An asparagine at the very end of the target chain sat among the loops of the starting nanobody, touched by both CDR1 and CDR3. The target was a peptidoglycan binding-like domain-containing protein from Bacillales incertae sedis, or possibly one domain of it. All structures and binding effects here were computed, and only experiments could confirm them.

Target sequence: MIRVAAMDEEKMPIDEVLREELLRHLIRTGYLPFHYGGNPEQFYRALERFHRDQGLEALYSDRQWITLKALNVLRSLPDNIRN

Starting nanobody, 126 residues: EVQLVESGGGLVQPGGSLRLSCAASGFTFSDLYMYWVRQAPGKGLEWVATINQDGPDEYYVDSVKGRFTISRDNAKKSLYLQMNSLRAEDTAVYYCARPNESYSRVYYDLRDGLYRGQGTLVTVSS

Modelled complex:
Amino acid sequence: MIRVAAMDEEKMPIDEVLREELLRHLIRTGYLPFHYGGNPEQFYRALERFHRDQGLEALYSDRQWITLKALNVLRSLPDNIRN
Amino acid sequence: EVQLVESGGGLVQPGGSLRLSCAASGFTFSDLYMYWVRQAPGKGLEWVATINQDGPDEYYVDSVKGRFTISRDNAKKSLYLQMNSLRAEDTAVYYCARPNESYSRVYYDLRDGLYRGQGTLVTVSS
Repeated sequence: MIRVAAMDEEKMPIDEVLREELLRHLIRTGYLPFHYGGNPEQFYRALERFHRDQGLEALYSDRQWITLKALNVLRSLPDNIRN
Repeated sequence: EVQLVESGGGLVQPGGSLRLSCAASGFTFSDLYMYWVRQAPGKGLEWVATINQDGPDEYYVDSVKGRFTISRDNAKKSLYLQMNSLRAEDTAVYYCARPNESYSRVYYDLRDGLYRGQGTLVTVSS
């Protein structure tokens, strides 16, 4: 299925709009705390922890983008999966 | 029987230092973010610092950055706050805290979103 494979492999550059969405979900799920102060290294470590926890390490090799698959997994995680 | 027991408070002059400790029991300490929050006399509860589960990520309110250091020892189930260059406005009861429970808005409600110990009083005065 070409469309399914393309969606799984689609890379989305992390621009300011996507960064804001990722930040909201990382805080919502507990990969970042509410009082995250904007340190970019802490943001990227949280994103890496998310990929590792969900078995998605193979999809995360560059801080400049996120795959659509990983983004959709993050969107679907319950609140406070990490407390 | 979750317990958080703070200690190390006292009277100190401006410019002084104190180290607060918190002994935790009754839960899996290493699974949780840990918090220091404080309440000045007649004031509401204020977030001071947070540390993630593994200890490399530390978060501070702007008024204490560079002066306070949060740390944890997961093997000892202990949380610490090193407070240097203390000022009169740091006078407060300091509470060790953990997340209380999951709900969609817990991350901005310090009182209802956190389980706190009984606190330890820090008085900074000449």

Numbering ran sequentially along each chain, not by an antibody scheme. That asparagine, target Asn83, lay against binder Leu32, Tyr33 and Pro99. Binder Tyr33, Trp47, Tyr59 and Tyr107 lined the target loop from Gly30 to Tyr36, while binder Asp57 formed salt bridges with Arg45 and Arg49 on a target helix.

Round 1 tested Y33F in CDR1, and predicted binding was much weaker than for the starting design. The tyrosine had hydrogen-bonded to the backbone of target Gly30 and Tyr31, rested against Pro33 and Asn83, and shared a main-chain hydrogen bond with Asn83. The variant could not be placed reliably. Phenylalanine lacks only the hydroxyl, which suggested that this group anchored the ring to the target loop. The starting sequence remained the working design.

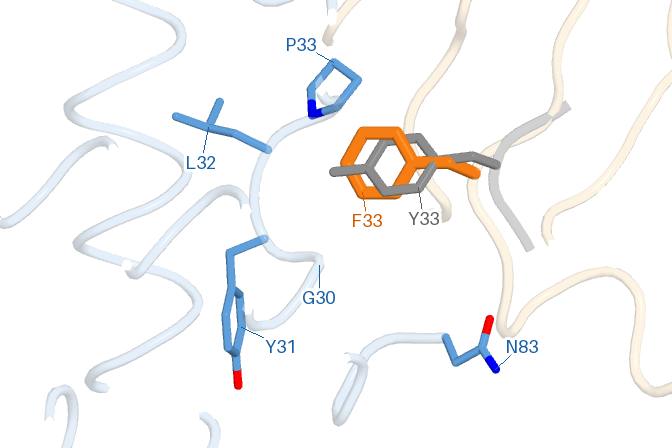
Y33F near target Gly30, Tyr31, Pro33 and Asn83, with the old side chain in gray, the new one in orange and target residues in blue. Each close-up shows one of several predicted models, with close polar atoms joined by dashes; the text goes by what most predictions agree on, which may be fewer bonds.

Round 2 combined R105S and R111S in CDR3, and the modelled interface improved. Neither arginine had held a steady contact with the target. Binder Ser105 settled against target Ile27 and Arg28, hydrogen-bonded to their backbone, and bonded to target Asn80 through both its side chain and its main chain. Binder Ser111 stayed out of the interface. Nearby, binder Tyr108 gained contact with target His35, while binder Tyr107 left target Phe34. A small hydroxyl side chain probably fitted against the helix end where arginine could not, although neither mutation was tested alone. Both were carried into the working design.

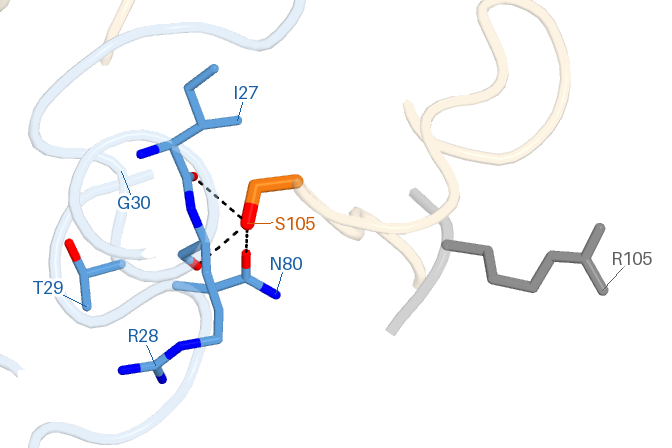
R105S beside target Ile27, Arg28 and Asn80, with the old binder laid onto the new pose.

In round 3, Y59L in CDR2 was predicted to be severely damaging. The tyrosine had lain across target Pro33, Tyr36 and Gln42, and with leucine no dependable binding arrangement emerged. Leucine is hydrophobic but shorter and not flat, so it probably could not span the loop and helix as the ring had. The mutation was dropped.

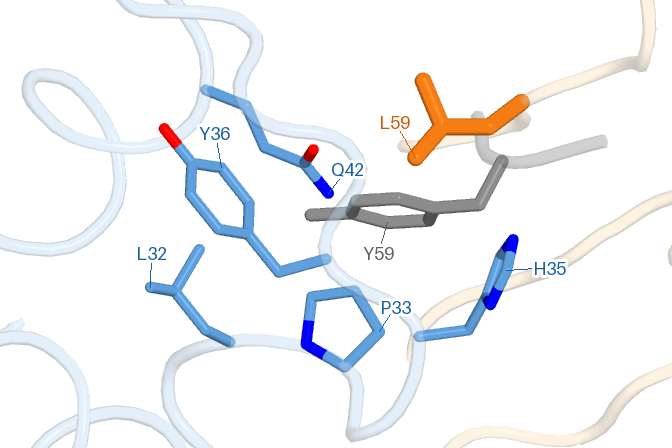
Y59L with target Pro33, His35, Tyr36 and Gln42.

Round 4 introduced P99N in CDR3, which greatly reduced predicted binding. Proline had rested against target Asn83, whereas the variant's position on the target was uncertain. Proline offers a nonpolar surface and restricts the backbone, and a flexible, polar asparagine may have given up both benefits. The working design kept Pro99.

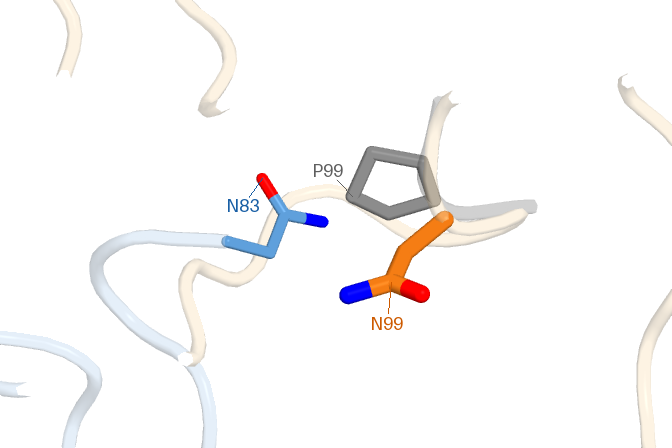
P99N next to target Asn83, with the variant laid onto the earlier design's pose.

The round 5 variant, L32V in CDR1, was predicted to bind worse. Valine still touched target Asn83, as leucine had, but binder Tyr103 lost its own packing against that residue. The shorter side chain may have altered how the loops closed around the end of the target chain. Leucine was retained.

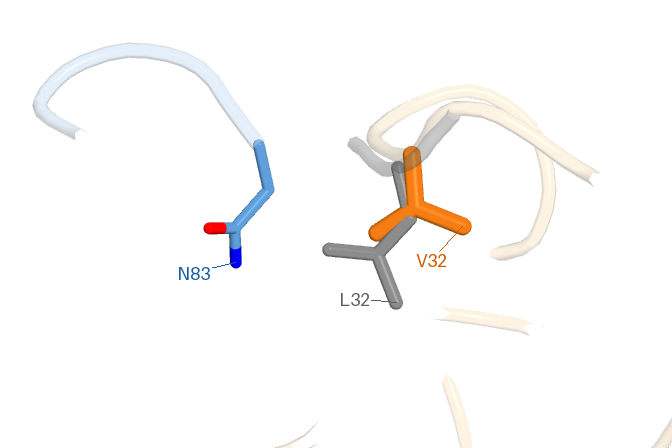
L32V beside target Asn83.

With Y33L in round 6, the modelled interface deteriorated sharply. The tyrosine had been bonded to the backbone of target Gly30 and Tyr31 and nestled against Gly30, Pro33 and Asn83. The leucine variant gave no trustworthy complex and was discarded. Like phenylalanine, leucine had no hydroxyl to offer that backbone, and it also lacked the ring, which plausibly explained the loss.

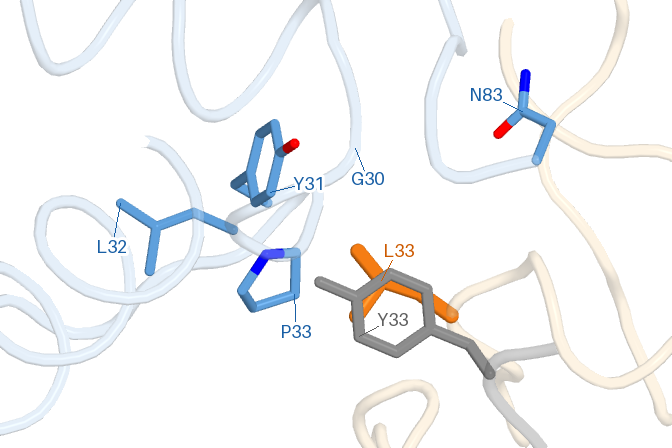
Y33L alongside the target loop from Gly30 to Pro33 and target Asn83.

Round 7 paired N52S with P56E in CDR2, and predicted binding was far weaker. Binder Asn52 had only grazed target Arg49, and serine made no lasting contact. Binder Glu56, like the proline before it, merely brushed target Arg45, forming no salt bridge despite its complementary charge. Binder Tyr33 gained contact with target Leu32, and binder Tyr35 with target Pro33 and Phe34. However, binder Ser105 lost its hydrogen bonds to target Asn80, and binder Tyr103 came away from target Asn83. This loosening of CDR3 may have been the cost, but it could not be assigned to either mutation. Neither was kept.

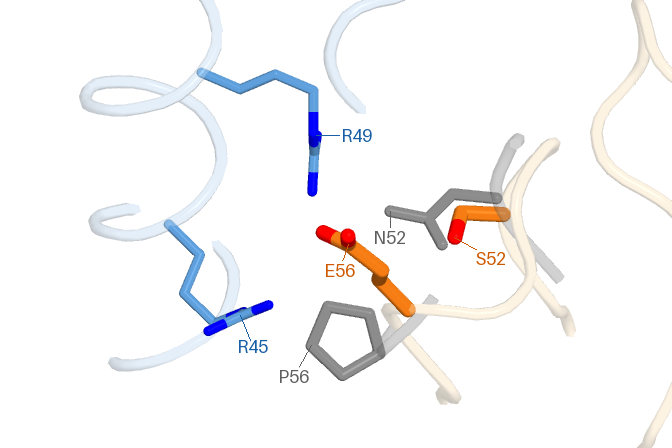
P56E and N52S with target Arg45 and Arg49.

In round 8, N52D and P99S together strongly reduced predicted binding. Binder Asp52 turned a marginal contact with target Arg49 into a salt bridge, while binder Ser99 scarcely reached target Asn83, where proline had packed. Binder Thr50 gained contact with target Pro33, and binder Tyr103 traded target Asn83 for Phe34. The bonds from binder Ser105 to target Asn80 again disappeared. Round 4 made the loss of proline the likelier cause, though position 52 was not isolated. The new salt bridge did not rescue the pair, which was set aside.

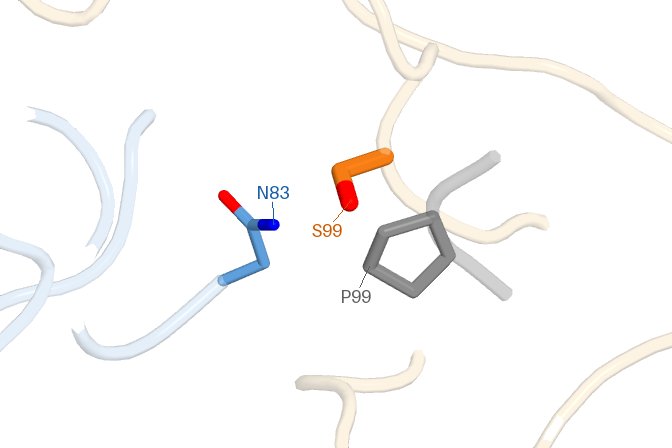
P99S next to target Asn83.

Round 9 tested Y59S, and the variant was predicted to bind far worse. In place of the tyrosine's packing against target Pro33, Tyr36 and Gln42, there was no credible bound structure. Since neither a small polar residue nor leucine had substituted for it, this patch appeared to need a broad aromatic surface. Binder Tyr59 stayed.

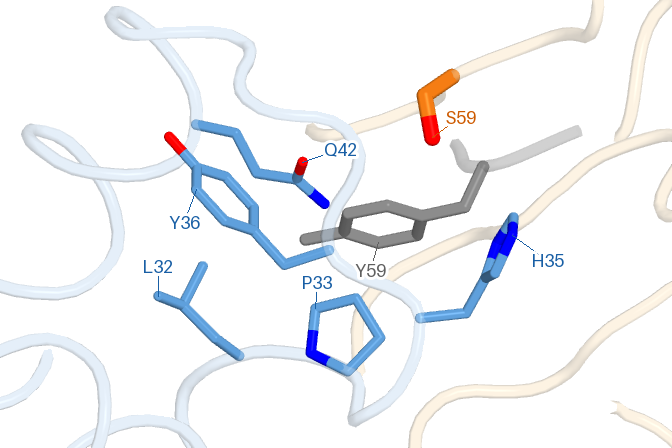
Y59S among target Pro33, His35, Tyr36 and Gln42.

Y33F and Y103G, combined in round 10, were predicted to be highly damaging. Binder Tyr33 had held the backbone of target Gly30 and Tyr31. Binder Tyr103 had lain against target Asn80 and Asn83 and bonded to Asn80 through its main chain. The double mutant had no well-defined placement and was rejected. Y33F alone had caused a large loss in round 1, so the effect of glycine could not be judged.

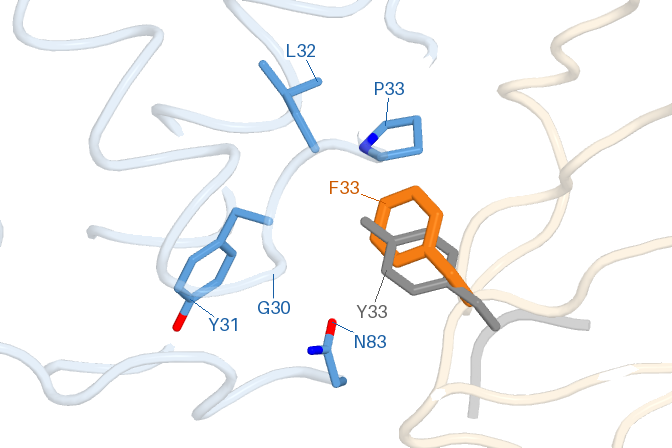
Y33F with target Gly30, Tyr31, Pro33 and Asn83.

Round 11 tested P56I in CDR2, and predicted binding was stronger. Proline had hardly reached target Arg45, whereas isoleucine packed against it. Arginine has a nonpolar stretch beneath its charged tip, and the branched hydrocarbon probably covered some of that surface, complementing the salt bridge from binder Asp57. P56I joined R105S and R111S in the working design.

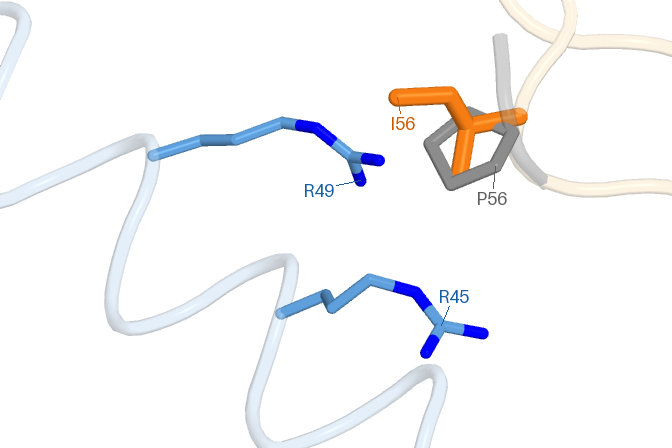
P56I beside target Arg45 and Arg49.

Round 12 brought I56L together with V106W, and the modelled interface deteriorated severely. Binder Ile56 had leaned on target Arg45, and binder Val106 in CDR3 had just skimmed target Arg28 and Asp79. No reliable complex was obtained for the variant. Tryptophan may have been too bulky next to the close-fitting Ser105 of the binder, or leucine's different branching may have suited the arginine less well. The pair could not distinguish these possibilities and was not retained.

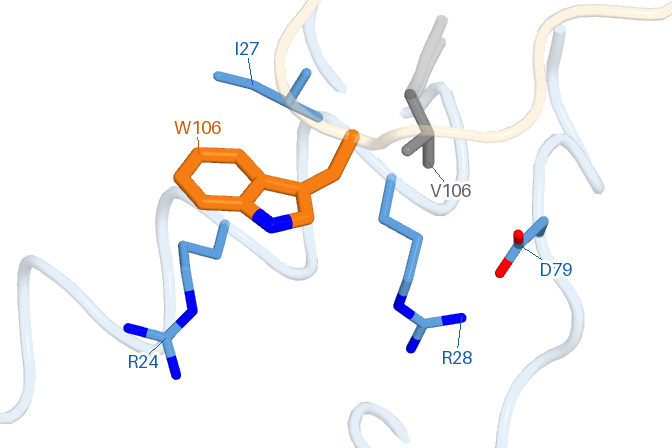
V106W with target Arg24, Ile27, Arg28 and Asp79.

For L32Y with D54K in round 13, predicted binding was greatly reduced. Binder Leu32 had packed against target Asn83, and binder Asp54 in CDR2 had lightly touched target Arg49. The variant's binding mode was unresolved. A large ring could have crowded the asparagine, and lysine could have been repelled by the arginine, but both remained inferences. The working design did not change.

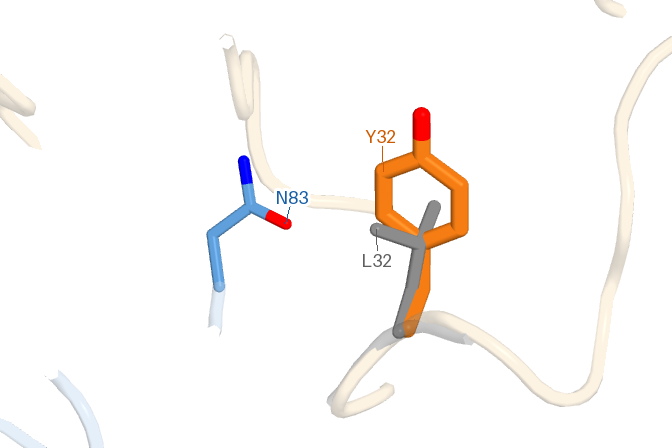
L32Y near target Asn83, with the variant superimposed on the earlier design's pose.

Round 14 took L32Y alone, and it too was predicted to bind much worse. Leucine's contact with target Asn83 gave way to an arrangement too uncertain to interpret. Tyrosine was thus sufficient for a large loss, leaving the effect of D54K unknown. With valine smaller and tyrosine larger, the position seemed to prefer the size and shape of leucine, which was kept.

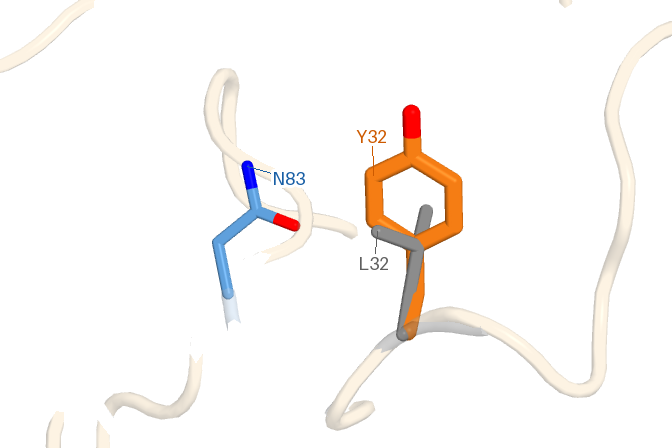
L32Y and target Asn83, with the variant overlaid on the earlier design's pose.

In round 15, I56T and E58Y made predicted binding much weaker. Binder Ile56 had rested on target Arg45, and the backbone of binder Glu58 had hydrogen-bonded to target Gln42. The variant could not be positioned with confidence and was dropped. Threonine keeps isoleucine's branching but offers less nonpolar surface, while tyrosine removed a negative charge and added bulk. Either could have contributed.

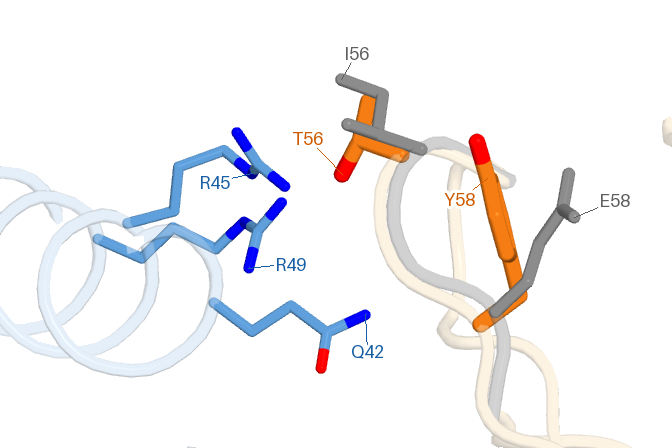
I56T and E58Y with target Gln42, Arg45 and Arg49, the variant laid onto the earlier design's pose.

The round 16 mutation, E101G in CDR3, was predicted to be very damaging. The glutamate had made no persistent contact with the target, and the variant yielded no dependable structure of the complex, so contacts did not explain the result. Glycine may have made the loop too flexible to hold its shape. Binder Glu101 was retained.

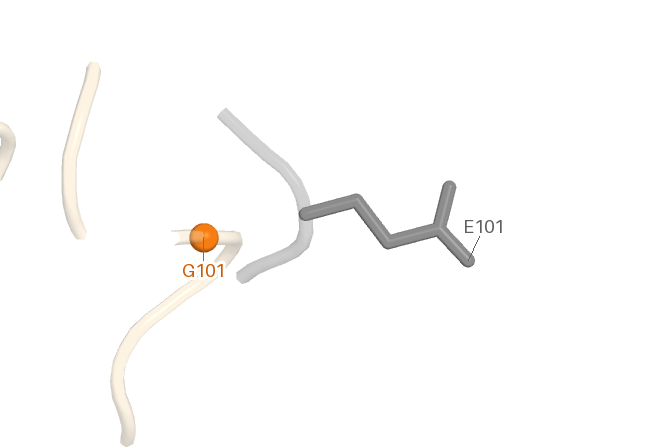
E101G laid onto the earlier design's pose, with no target residue close enough to be drawn.

Round 17 applied Y33F to the current working design, and predicted binding was again sharply reduced. This time the contacts could be read. Phenylalanine still lay on target Pro33, but the hydrogen bonds to the backbone of target Gly30 and Tyr31 were gone, as were the position's contacts with target Asn83. Binder Gln53 also lost the hydrogen bonds it made in the working design to target Arg82 and the Asn83 backbone. The hydroxyl therefore appeared to help align the binder with the target's tail as well. Tyrosine stayed.

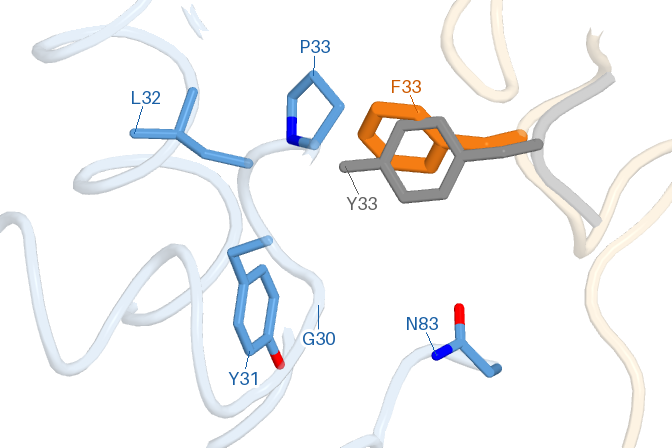
Y33F beside target Gly30, Tyr31, Leu32, Pro33 and Asn83.

With E58R in round 18, the binder was predicted to bind far worse. This CDR2 glutamate had bonded to target Gln42 only through its backbone, which arginine could in principle also do, yet the variant found no convincing placement. That contact alone did not account for the loss. Both mutations tried here removed a negative charge from a loop facing target Arg45 and Arg49, so electrostatics was a possible reason. Glutamate was kept.

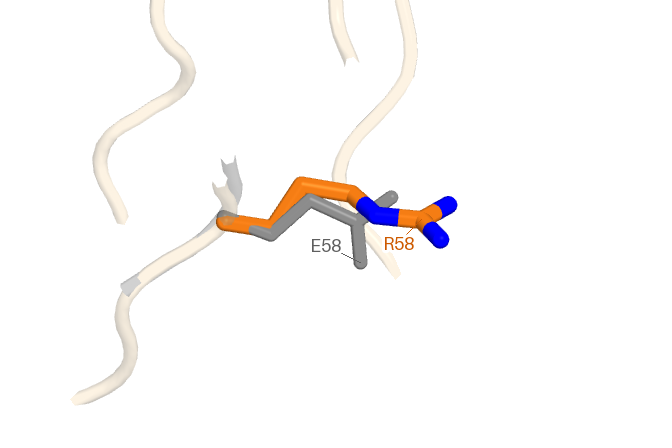
E58R, with no target residue near enough to be shown.

Round 19 tested Y103F in CDR3, and predicted binding was essentially unchanged. Phenylalanine preserved the main-chain hydrogen bond to target Asn80 but lost the packing against target Asn83. Unlike the hydroxyl of binder Tyr33, this one seemed dispensable. The mutation brought no clear gain and was not carried forward.

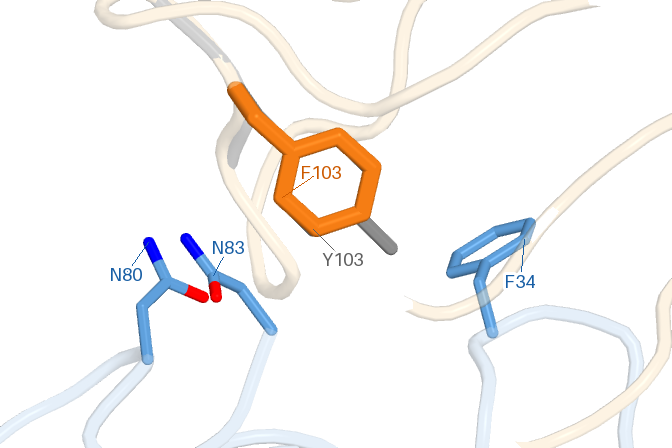
Y103F with target Phe34, Asn80 and Asn83.

The best design overall was the one from round 11, carrying P56I, R105S and R111S. It was predicted to bind far better than the starting nanobody, and its interface was modelled with confidence.

Final sequence: EVQLVESGGGLVQPGGSLRLSCAASGFTFSDLYMYWVRQAPGKGLEWVATINQDGIDEYYVDSVKGRFTISRDNAKKSLYLQMNSLRAEDTAVYYCARPNESYSSVYYDLSDGLYRGQGTLVTVSS

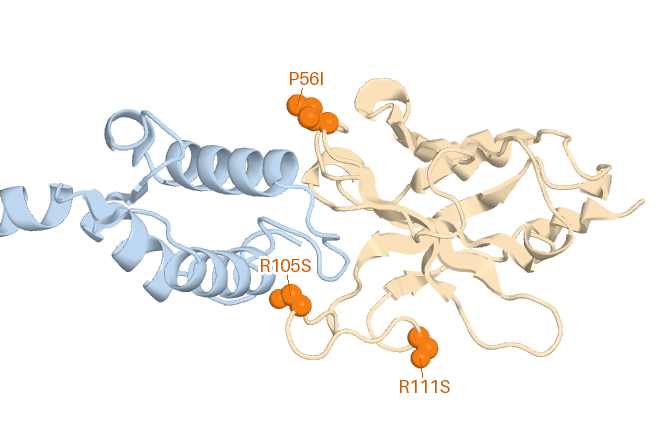
The whole final complex, with the target in pale blue, the binder in pale orange and side chains that differ from the start as orange spheres.

The predictions favored a binder that met the target's Gly30 to Tyr36 loop with aromatic side chains. Binder position 33 needed tyrosine, apparently for its hydroxyl's bonds to the target backbone, and position 59 needed a broad ring over target Pro33, Tyr36 and Gln42. Binder Trp47 and Tyr108 also covered this loop but were never varied. Around target Asn83, the preferred binder residues were a medium-sized leucine at 32 and a rigid proline at 99, with Gln53 adding hydrogen bonds.

Facing target Arg45 and Arg49, the favored CDR2 combined a nonpolar isoleucine at 56 with acidic residues at 57 and 58. In CDR3, a small serine at 105, introduced together with Ser111, linked target Asn80 to the backbone of target Ile27 and Arg28, while binder position 103 accepted either tyrosine or phenylalanine. The predictions argued against removing the binder's hydroxyl at 33 or its ring at 59, resizing Leu32, replacing Pro99 with a polar residue, reversing the charge at 58, or placing glycine at 101.